Side-chain swaps in a minibinder against a WYL domain-containing protein

The binder covers a mixed surface on its target, a WYL domain-containing protein. Helices supply a patch rich in leucine, isoleucine and methionine, while the neighboring loops and strands offer more hydrophobic side chains among charged groups and exposed backbone. The binder has 70 residues in three helices. All structures and binding effects here are computed, not measured, and may be mistaken.

Target sequence: MDRIKSICIEEELCQSHDGSLEQILKQMLSYKKLYNVILRAEKGETYNSIKNRYSLGFLEETDLGSKMEIEFQTDSFEILSKQLIEYGSGIEIVQPDELKCITRKHLAQITNHCLNLI

Starting binder sequence: SNMRENVAILIKLISRVDEIIASGDYARGLPELYEAASQFVDRRIAGEPDLRKRGQRLLREFRRLLKKAN

Modelled complex:
């Protein structure tokens, strides 16, 4: 009796697991669509790093001479802004303005923190 | 198969890993998200070489974060 009941519970948990996976993936797909971003990156190490890091959502690129202009999709401006700060002056945010604003705020916060540590 | 959806899912999963790394909050929801990511890689993008490569890198990062959470 107890052994049979235990087996049935395990089977229900496995079925629930499969439904849980589909629910998680479905939620991710229905949650907020991706955002389009345009950057300009200096050719060389910066461009190669950005191209590799954001290649999954890549849409288009244009050769501007010393720089590459890259359009791609991202899920979060909060995460992207922090990643872009790591590249320093090697990148420029062309659009959207919301990403520029968020990136400036994060840079200001980092600057203020560093000044307090001195 | 729906390549556009699989790309979107993978972008979102990578974003979630990046959020965990940035916040340092390794415990919340990570095992369930890892299991979902692992099954997604194995079941949905296994036949797509470029996506599979990105998915396997994602799973290695997830495993590293799970060790830190314990």
């Amino acid at each position: 009796m107890d052994r049979i009941k235990s087996i049935c519970i395990e089977e229900e948990l496995c079925q629930s697991h499969d439904g849980s996976l589909e629910q998680i993936l479905k939620q991710m797909l229905s949650y907020k669509k991706l955002y389009n971003v345009i950057l300009r990156a200096e050719k060389g190490e910066t461009y190669n790093s950005i191209k590799n890091r954001y290649s999954l959502g890549f849409l288009e690129e244009t050769d501007l001479g010393s720089k590459m202009e890259i359009e791609f999709q991202t899920d979060s401006f909060e995460i992207l802004s922090k990643q872009l700060i790591e590249y320093g002056s090697g990148i420029e945010i062309v659009q959207p303005d919301e990403l520029k604003c968020i990136t400036r705020k994060h840079l200001a916060q980092i600057t203020n923190h560093c000044l307090n540590l001195i | 198969s729906n390549m556009r959806e699989n790309v979107a899912i993978l972008i979102k999963l990578i974003s979630r890993v990046d959020e965990i790394i940035a916040s340092g909050d390794y415990a919340r929801g990570l095992p369930e998200l890892y299991e979902a990511a692992s099954q997604f890689v194995d079941r949905r993008i296994a036949g797509e070489p470029d996506l599979r490569k990105r998915g396997q890198r994602l799973l290695r990062e997830f495993r590293r974060l799970l060790k830190k959470a314990n």

Each design is made from the parent, meaning the best design so far, and compared with it. Swaps always refer to the binder, and target residues are labeled as such.

Design 1 is L10S. Basically, it pushes predicted binding sharply downward. In the parent, L10 on helix 1 rests against target L56. Serine is small and polar and probably cannot cover that leucine, though the variant has no reliable bound arrangement to inspect. L10 stays.

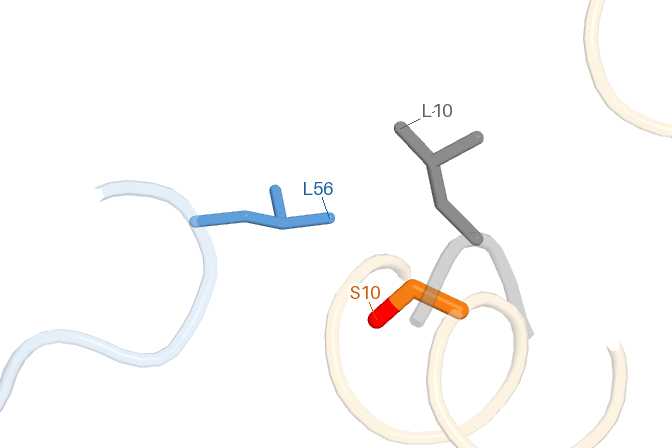
L10S laid onto the parent's pose near target L56, with the old side chain gray, the new one orange and the target's residues blue. Here and below, any dashes link polar atoms that lie close in one sampled model; only those that persist from model to model count as bonds in the text.

Design 2 is A8W+L13I+A36K. Note: this set is expected to weaken the complex greatly. Binder A8 grazes target L29 and L34, binder L13 leans on target M28, and binder A36 just reaches target L21 and I24. The variant cannot be placed with confidence. Tryptophan may crowd the interface and lysine would bring charge to a greasy patch, but no swap can be blamed individually.

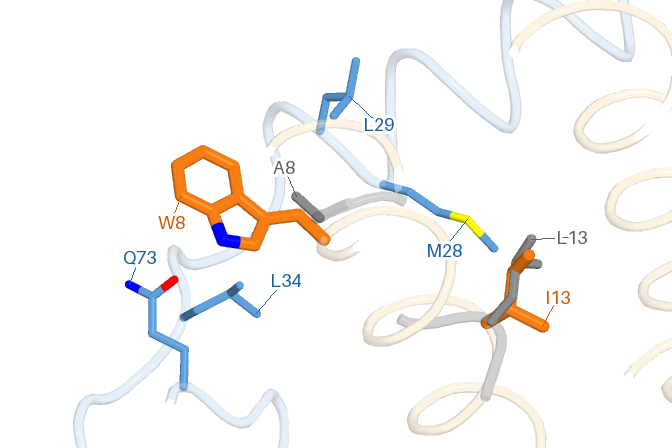
A8W and L13I on the parent's pose, with target M28, L29, L34 and Q73.

The short version for design 3, E5Y+Q39A+R54K: likely worse binding. In the parent, E5 lies against target L29 and Q39 against target L21, while R54 hydrogen-bonds to target S55 and the backbone of target N52. The new contacts are uncertain. Alanine has less reach than glutamine and lysine fewer hydrogen-bond donors than arginine, so either could contribute.

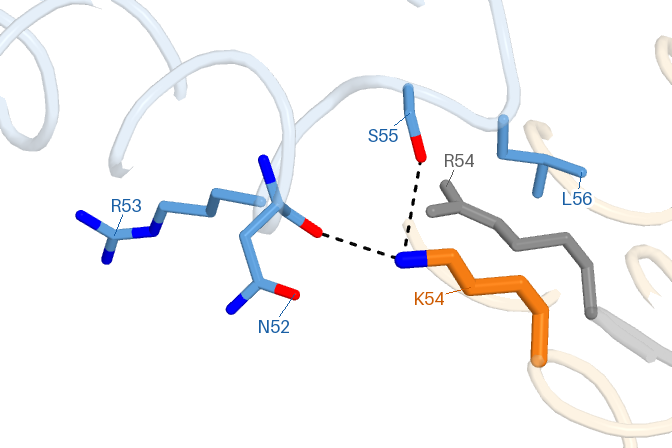
R54K beside target N52, R53, S55 and L56.

Design 4, R44G+L51V+R54I, is likely a major setback. It removes the salt bridge from R44 to target E22 and the hydrogen-bonding side chain of R54, and it shortens L51, which brushes target L56. No dependable pose emerges. Losing polar links on two helices is a plausible cause, and glycine may also loosen helix 2.

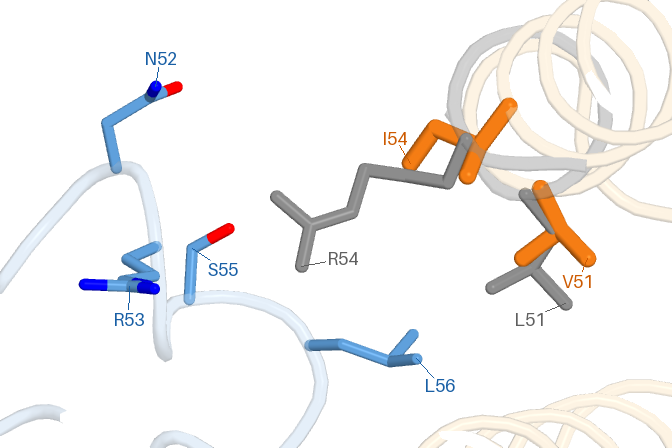
R54I and L51V on the parent's pose, near target N52, R53, S55 and L56.

Design 5 is A27E+E35K+F40M. Basically, it sends modelled binding far downward. Neither A27 nor E35 has a steady partner on the target, whereas F40 on helix 2 sits against target L25. Trading that rigid ring for flexible methionine is the natural suspect, but the variant's placement is unresolved and the two charge changes could matter too.

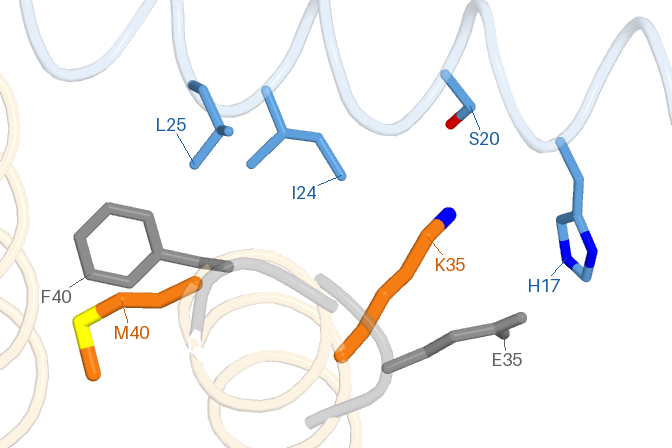
F40M and E35K on the parent's pose, with target H17, S20, I24 and L25.

Design 6 is R54L. Note: this swap is expected to weaken the complex with the target. A leucine side chain cannot make the hydrogen bonds that arginine donates from helix 3 to target N52 and S55. Although the variant yields no trustworthy pose, the lone swap suggests that those bonds are useful in this parent.

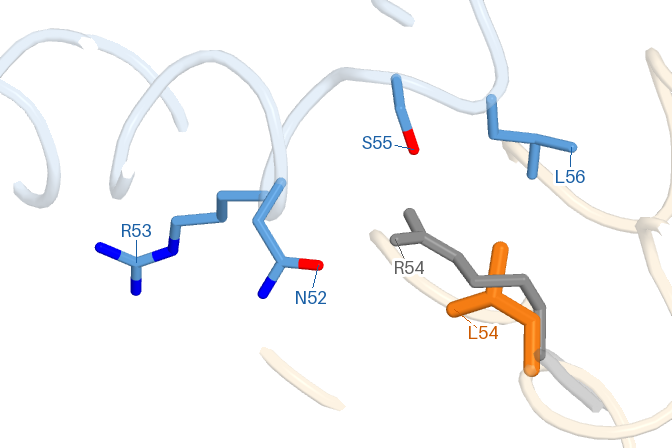
R54L on the parent's pose, beside target N52, R53, S55 and L56.

The short version for design 7, K12H+A36V+R54M: likely much better binding. H12 keeps the lysine's packing against target M28, L34 and D75. A hydrogen bond replaces the salt bridge to target D75, and packing against target K32 replaces a bond to its backbone. V36 settles onto target I24, which alanine only skimmed, while M54 has no lasting contact.

The binder also shifts, pairing D18 with target R53 in a salt bridge and bringing R44 against target L25. These gains apparently outweigh the lost bonds at position 54, though this design alone cannot divide the credit. All three swaps pass into the new parent.

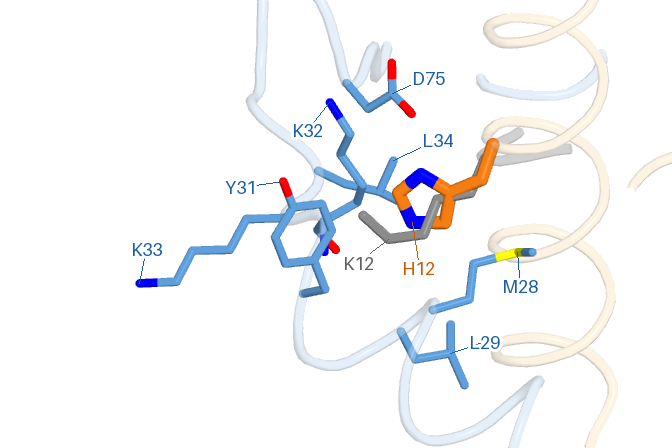
K12H among target M28, K32, L34, D75 and their neighbors.

Design 8, E5W+L10V+E19F, is likely a severe setback. The parent's E5, L10 and E19 lie against target L29, L56 and I79, respectively. Aromatic rings might seem to suit such partners better than glutamates, yet no convincing complex forms. The rings may be too bulky or valine too short, and the contacts do not settle which.

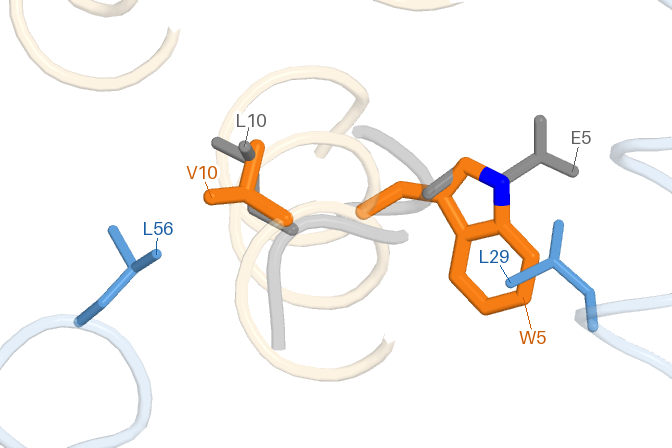
E5W and L10V on the parent's pose, with target L29 and L56.

Design 9 is V36A. Basically, going back to alanine pushes predicted binding downward. A36 still meets target I24, but R44 loses its contact with target L25. This isolates a benefit from valine, whose extra methyl groups probably fill the space better and help seat helix 2. V36 stays.

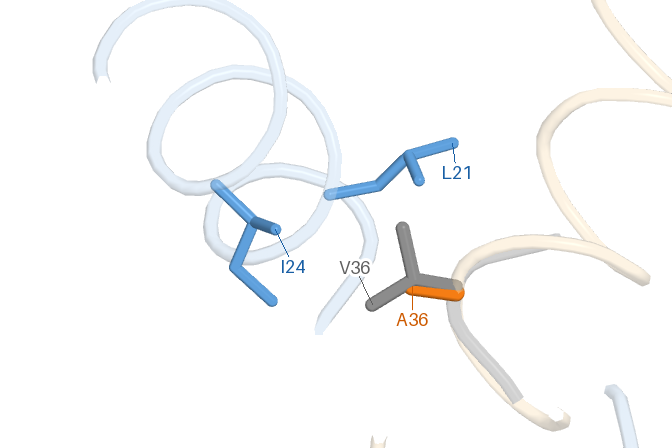
V36A near target L21 and I24, with the parent laid onto the new pose.

Design 10 is H12V+R16A+F62Y. Note: the combination is expected to weaken the complex. V12 touches target M28 and K32 but gives up target L34 and D75. R16A removes a salt bridge to target D75, along with a close approach to the like-charged target K32. Position 62 stays off the interface.

The pose moves. Binder R4, V7 and A8 gain contacts with target E71, L59 and Q73, while binder D18, E19 and F40 lose theirs with target R53, I79 and L25. The exchange seems unfavorable overall, with no single swap clearly responsible.

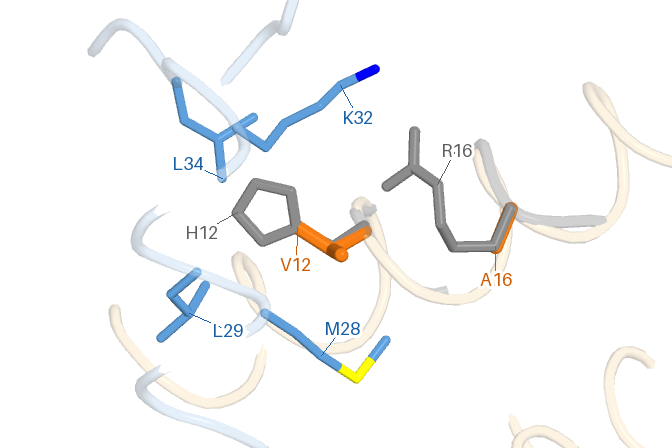
H12V and R16A near target M28, L29, K32 and L34, with the parent laid onto the new pose.

The short version for design 11, H12V+M54R+L58I: likely better binding. V12 again keeps only target M28 and K32. The restored R54 lies along target L56 and F58 and hydrogen-bonds to the backbone of target S55, L56 and F58, an arrangement suited to arginine's several donors. I58 also reaches target L56.

As the binder shifts, M3 and R4 meet target L59 and R4 forms a salt bridge with target E71, while R16 and D18 lose their bridges. Since H12V also appears in design 10, its company seems to matter, and the renewed grip of helix 3 is a plausible source of the gain. This becomes the parent.

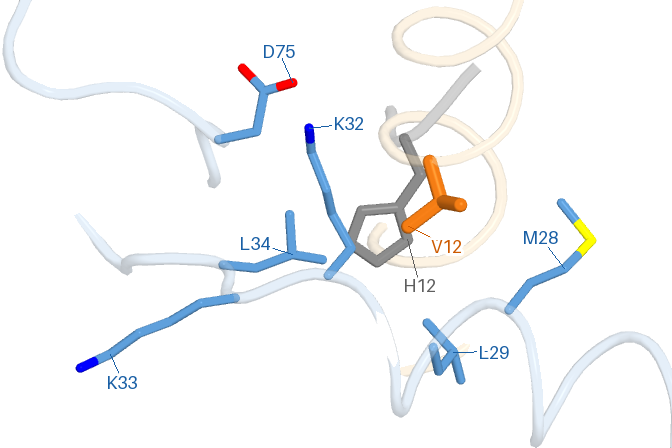
H12V with target M28, K32, L34, D75 and nearby residues.

Design 12, M3W+R4Y+L13S, is likely a large step back. In the parent, M3 and R4 cover target L59, R4 also bonds to target E71 and Q73, and binder L13 rests on target M28. The variant finds no reliable seat. Tyrosine cannot keep the salt bridge and serine offers methionine little to lean on, so the damage may have several sources.

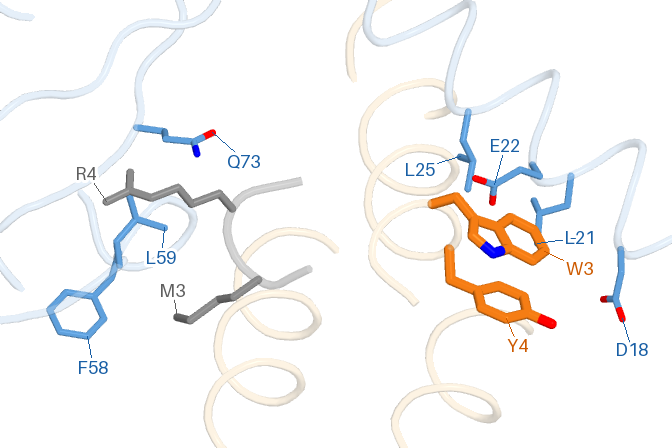
R4Y and M3W on the parent's pose, with target residues including F58, L59 and Q73.

Design 13 is A8F+I11L+R57H. Basically, it drives computed binding steeply downward. F8 presses on target L29 and L34, which alanine hardly reached, and its backbone bonds to target Q73. L11 trades target D75 for target L56, and H57 drops the arginine's hydrogen bond to target S55.

Elsewhere, helix 1 gains contacts with target Y31 and K32, but R4 loses its backbone bond to target Q73 and L10 leaves target L56. The contacts do not readily explain so large a drop, and added packing evidently does not guarantee a better prediction.

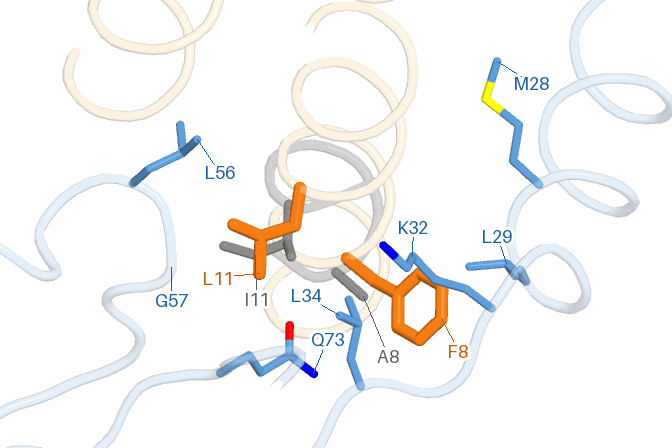
I11L and A8F among target L29, L34, L56, G57, Q73 and their neighbors.

Design 14 is V7E+E19Q+F40D. Note: these swaps are expected to weaken the complex severely. V7 nestles against target G57, L59 and Q73, F40 covers target L25, and E19 only grazes target K32. No pose is dependable afterward. Two hydrophobic contacts become carboxylates, which are costly to pull out of water, and that probably explains much of the loss.

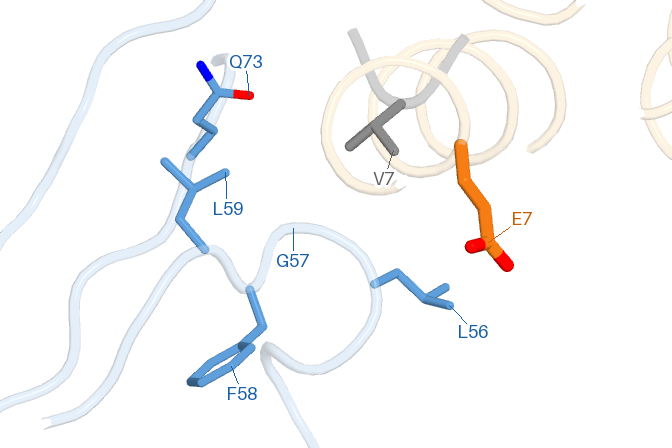
V7E beside target L56, G57, F58, L59 and Q73.

The short version for design 15, S15R: likely no change. Serine hydrogen-bonds to target K32 and D75, while arginine lies against both and forms a salt bridge with the aspartate. The bridge may simply offset the lost serine bonds and the cost of approaching a positive lysine. The parent keeps S15.

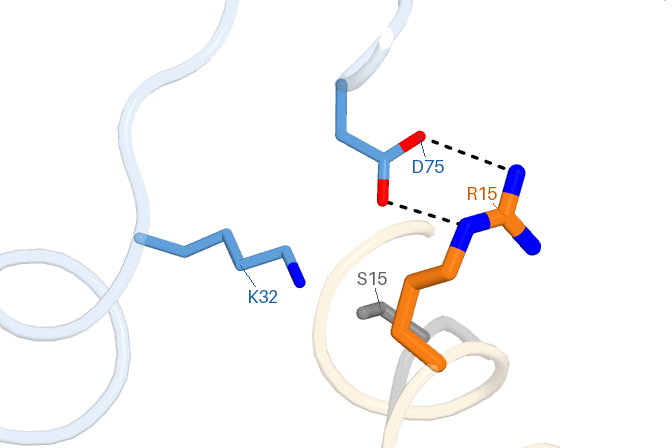
S15R with target K32 and D75.

Design 16, R4E+I9F+R57H, is likely a heavy setback. R4E puts a negative charge where arginine pairs with target E71, I9F enlarges a side chain fitted against target L25 and L29, and R57H replaces a hydrogen-bond partner of target S55. Repulsion and crowding are both plausible, but the new geometry is too uncertain to confirm either.

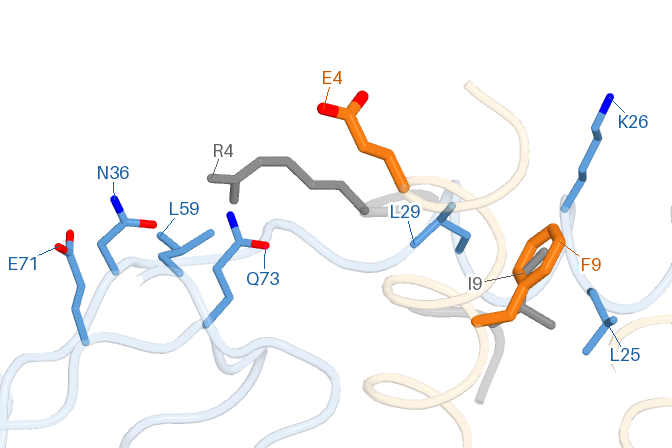
I9F and R4E with target residues including L25, L29, L59 and E71.

Design 17 is I9S+S15E+V36A. Basically, predicted binding falls a long way. The swaps trim the side chains that cover target L25, L29 and I24, and put glutamate where serine bonds to the acidic target D75. The variant has no credible placement. V36A is already unfavorable alone in design 9, and the other two may deepen the loss.

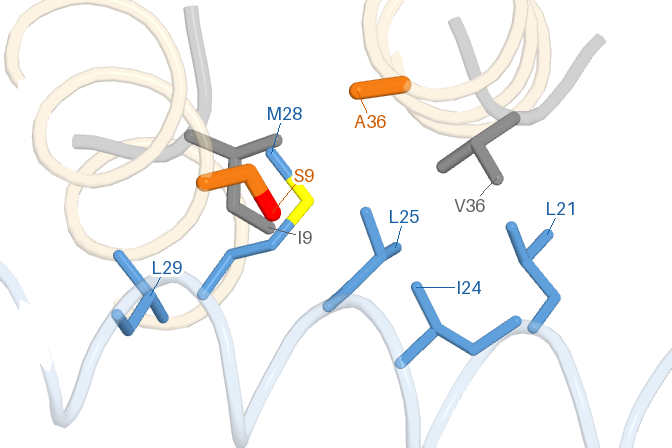
V36A and I9S on the parent's pose, near target L21, I24, L25, M28 and L29.

Design 18 is V7W. Note: it is expected to leave the complex much weaker. Valine fits against target G57, L59 and Q73, where the glycine allows a close approach to the backbone. With tryptophan, the binder cannot be positioned reliably. Both residues are hydrophobic, so the likely problem is lack of room.

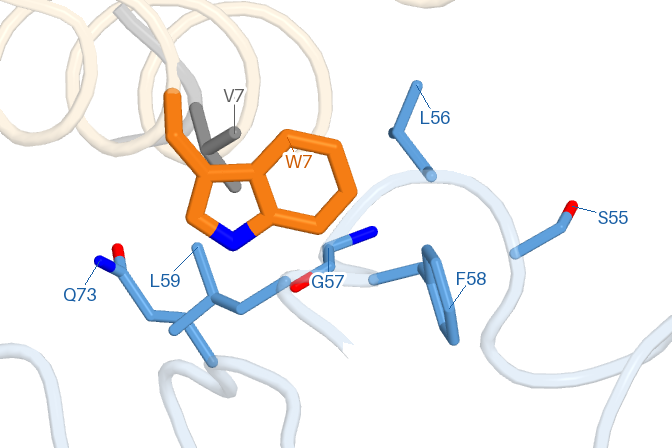
V7W on the parent's pose, beside target S55 through L59 and Q73.

The short version for design 19, I14Q: likely better binding. Glutamine lies against target L56 as isoleucine did, while L10 and I58 lose their contacts with that residue. No new hydrogen bond appears, so the contacts do not explain the gain. A polar tip may simply be more comfortable at this spot. The swap is kept.

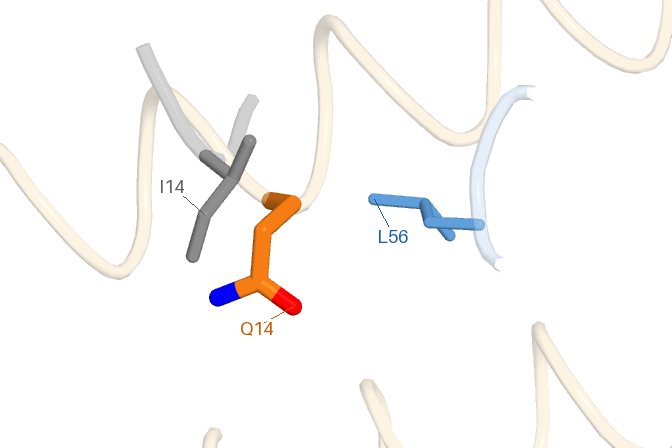
I14Q next to target L56.

Design 19 is the best overall. It differs from the start by K12V+I14Q+A36V+L58I, has a confidently modelled interface and is predicted to bind far better.

Final binder sequence: SNMRENVAILIVLQSRVDEIIASGDYARGLPELYEVASQFVDRRIAGEPDLRKRGQRILREFRRLLKKAN

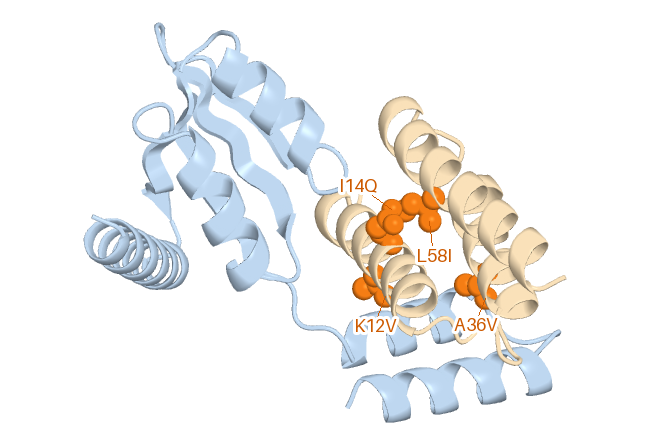
The whole final complex, with the target pale blue, the binder pale orange and the side chains that differ from the start as orange spheres.

The predictions favor a binder whose first helix presents modestly sized hydrophobic side chains: V7 against target G57 and L59, I9 against target L25 and L29, I11 against target L34 and L56, and binder V12 and L13 against target M28. On helix 2, they favor valine over alanine at position 36, facing target I24, and the best design retains F40 over target L25. Near target L56, single swaps favor glutamine over isoleucine at binder position 14 and, in the starting design, leucine over serine at position 10.

Around this core, the favored design uses arginines: R4 and R44 pair with target E71 and E22, and R54 holds the target's loop backbone. Position 15 accepts serine or arginine beside target D75. The predictions argue against a bulky ring at position 7 and leucine at 54. Less certainly, because those swaps come in groups, they also argue against adding large aromatics along helix 1, putting polar or charged residues on the hydrophobic patch, and placing acids opposite target E71 or D75.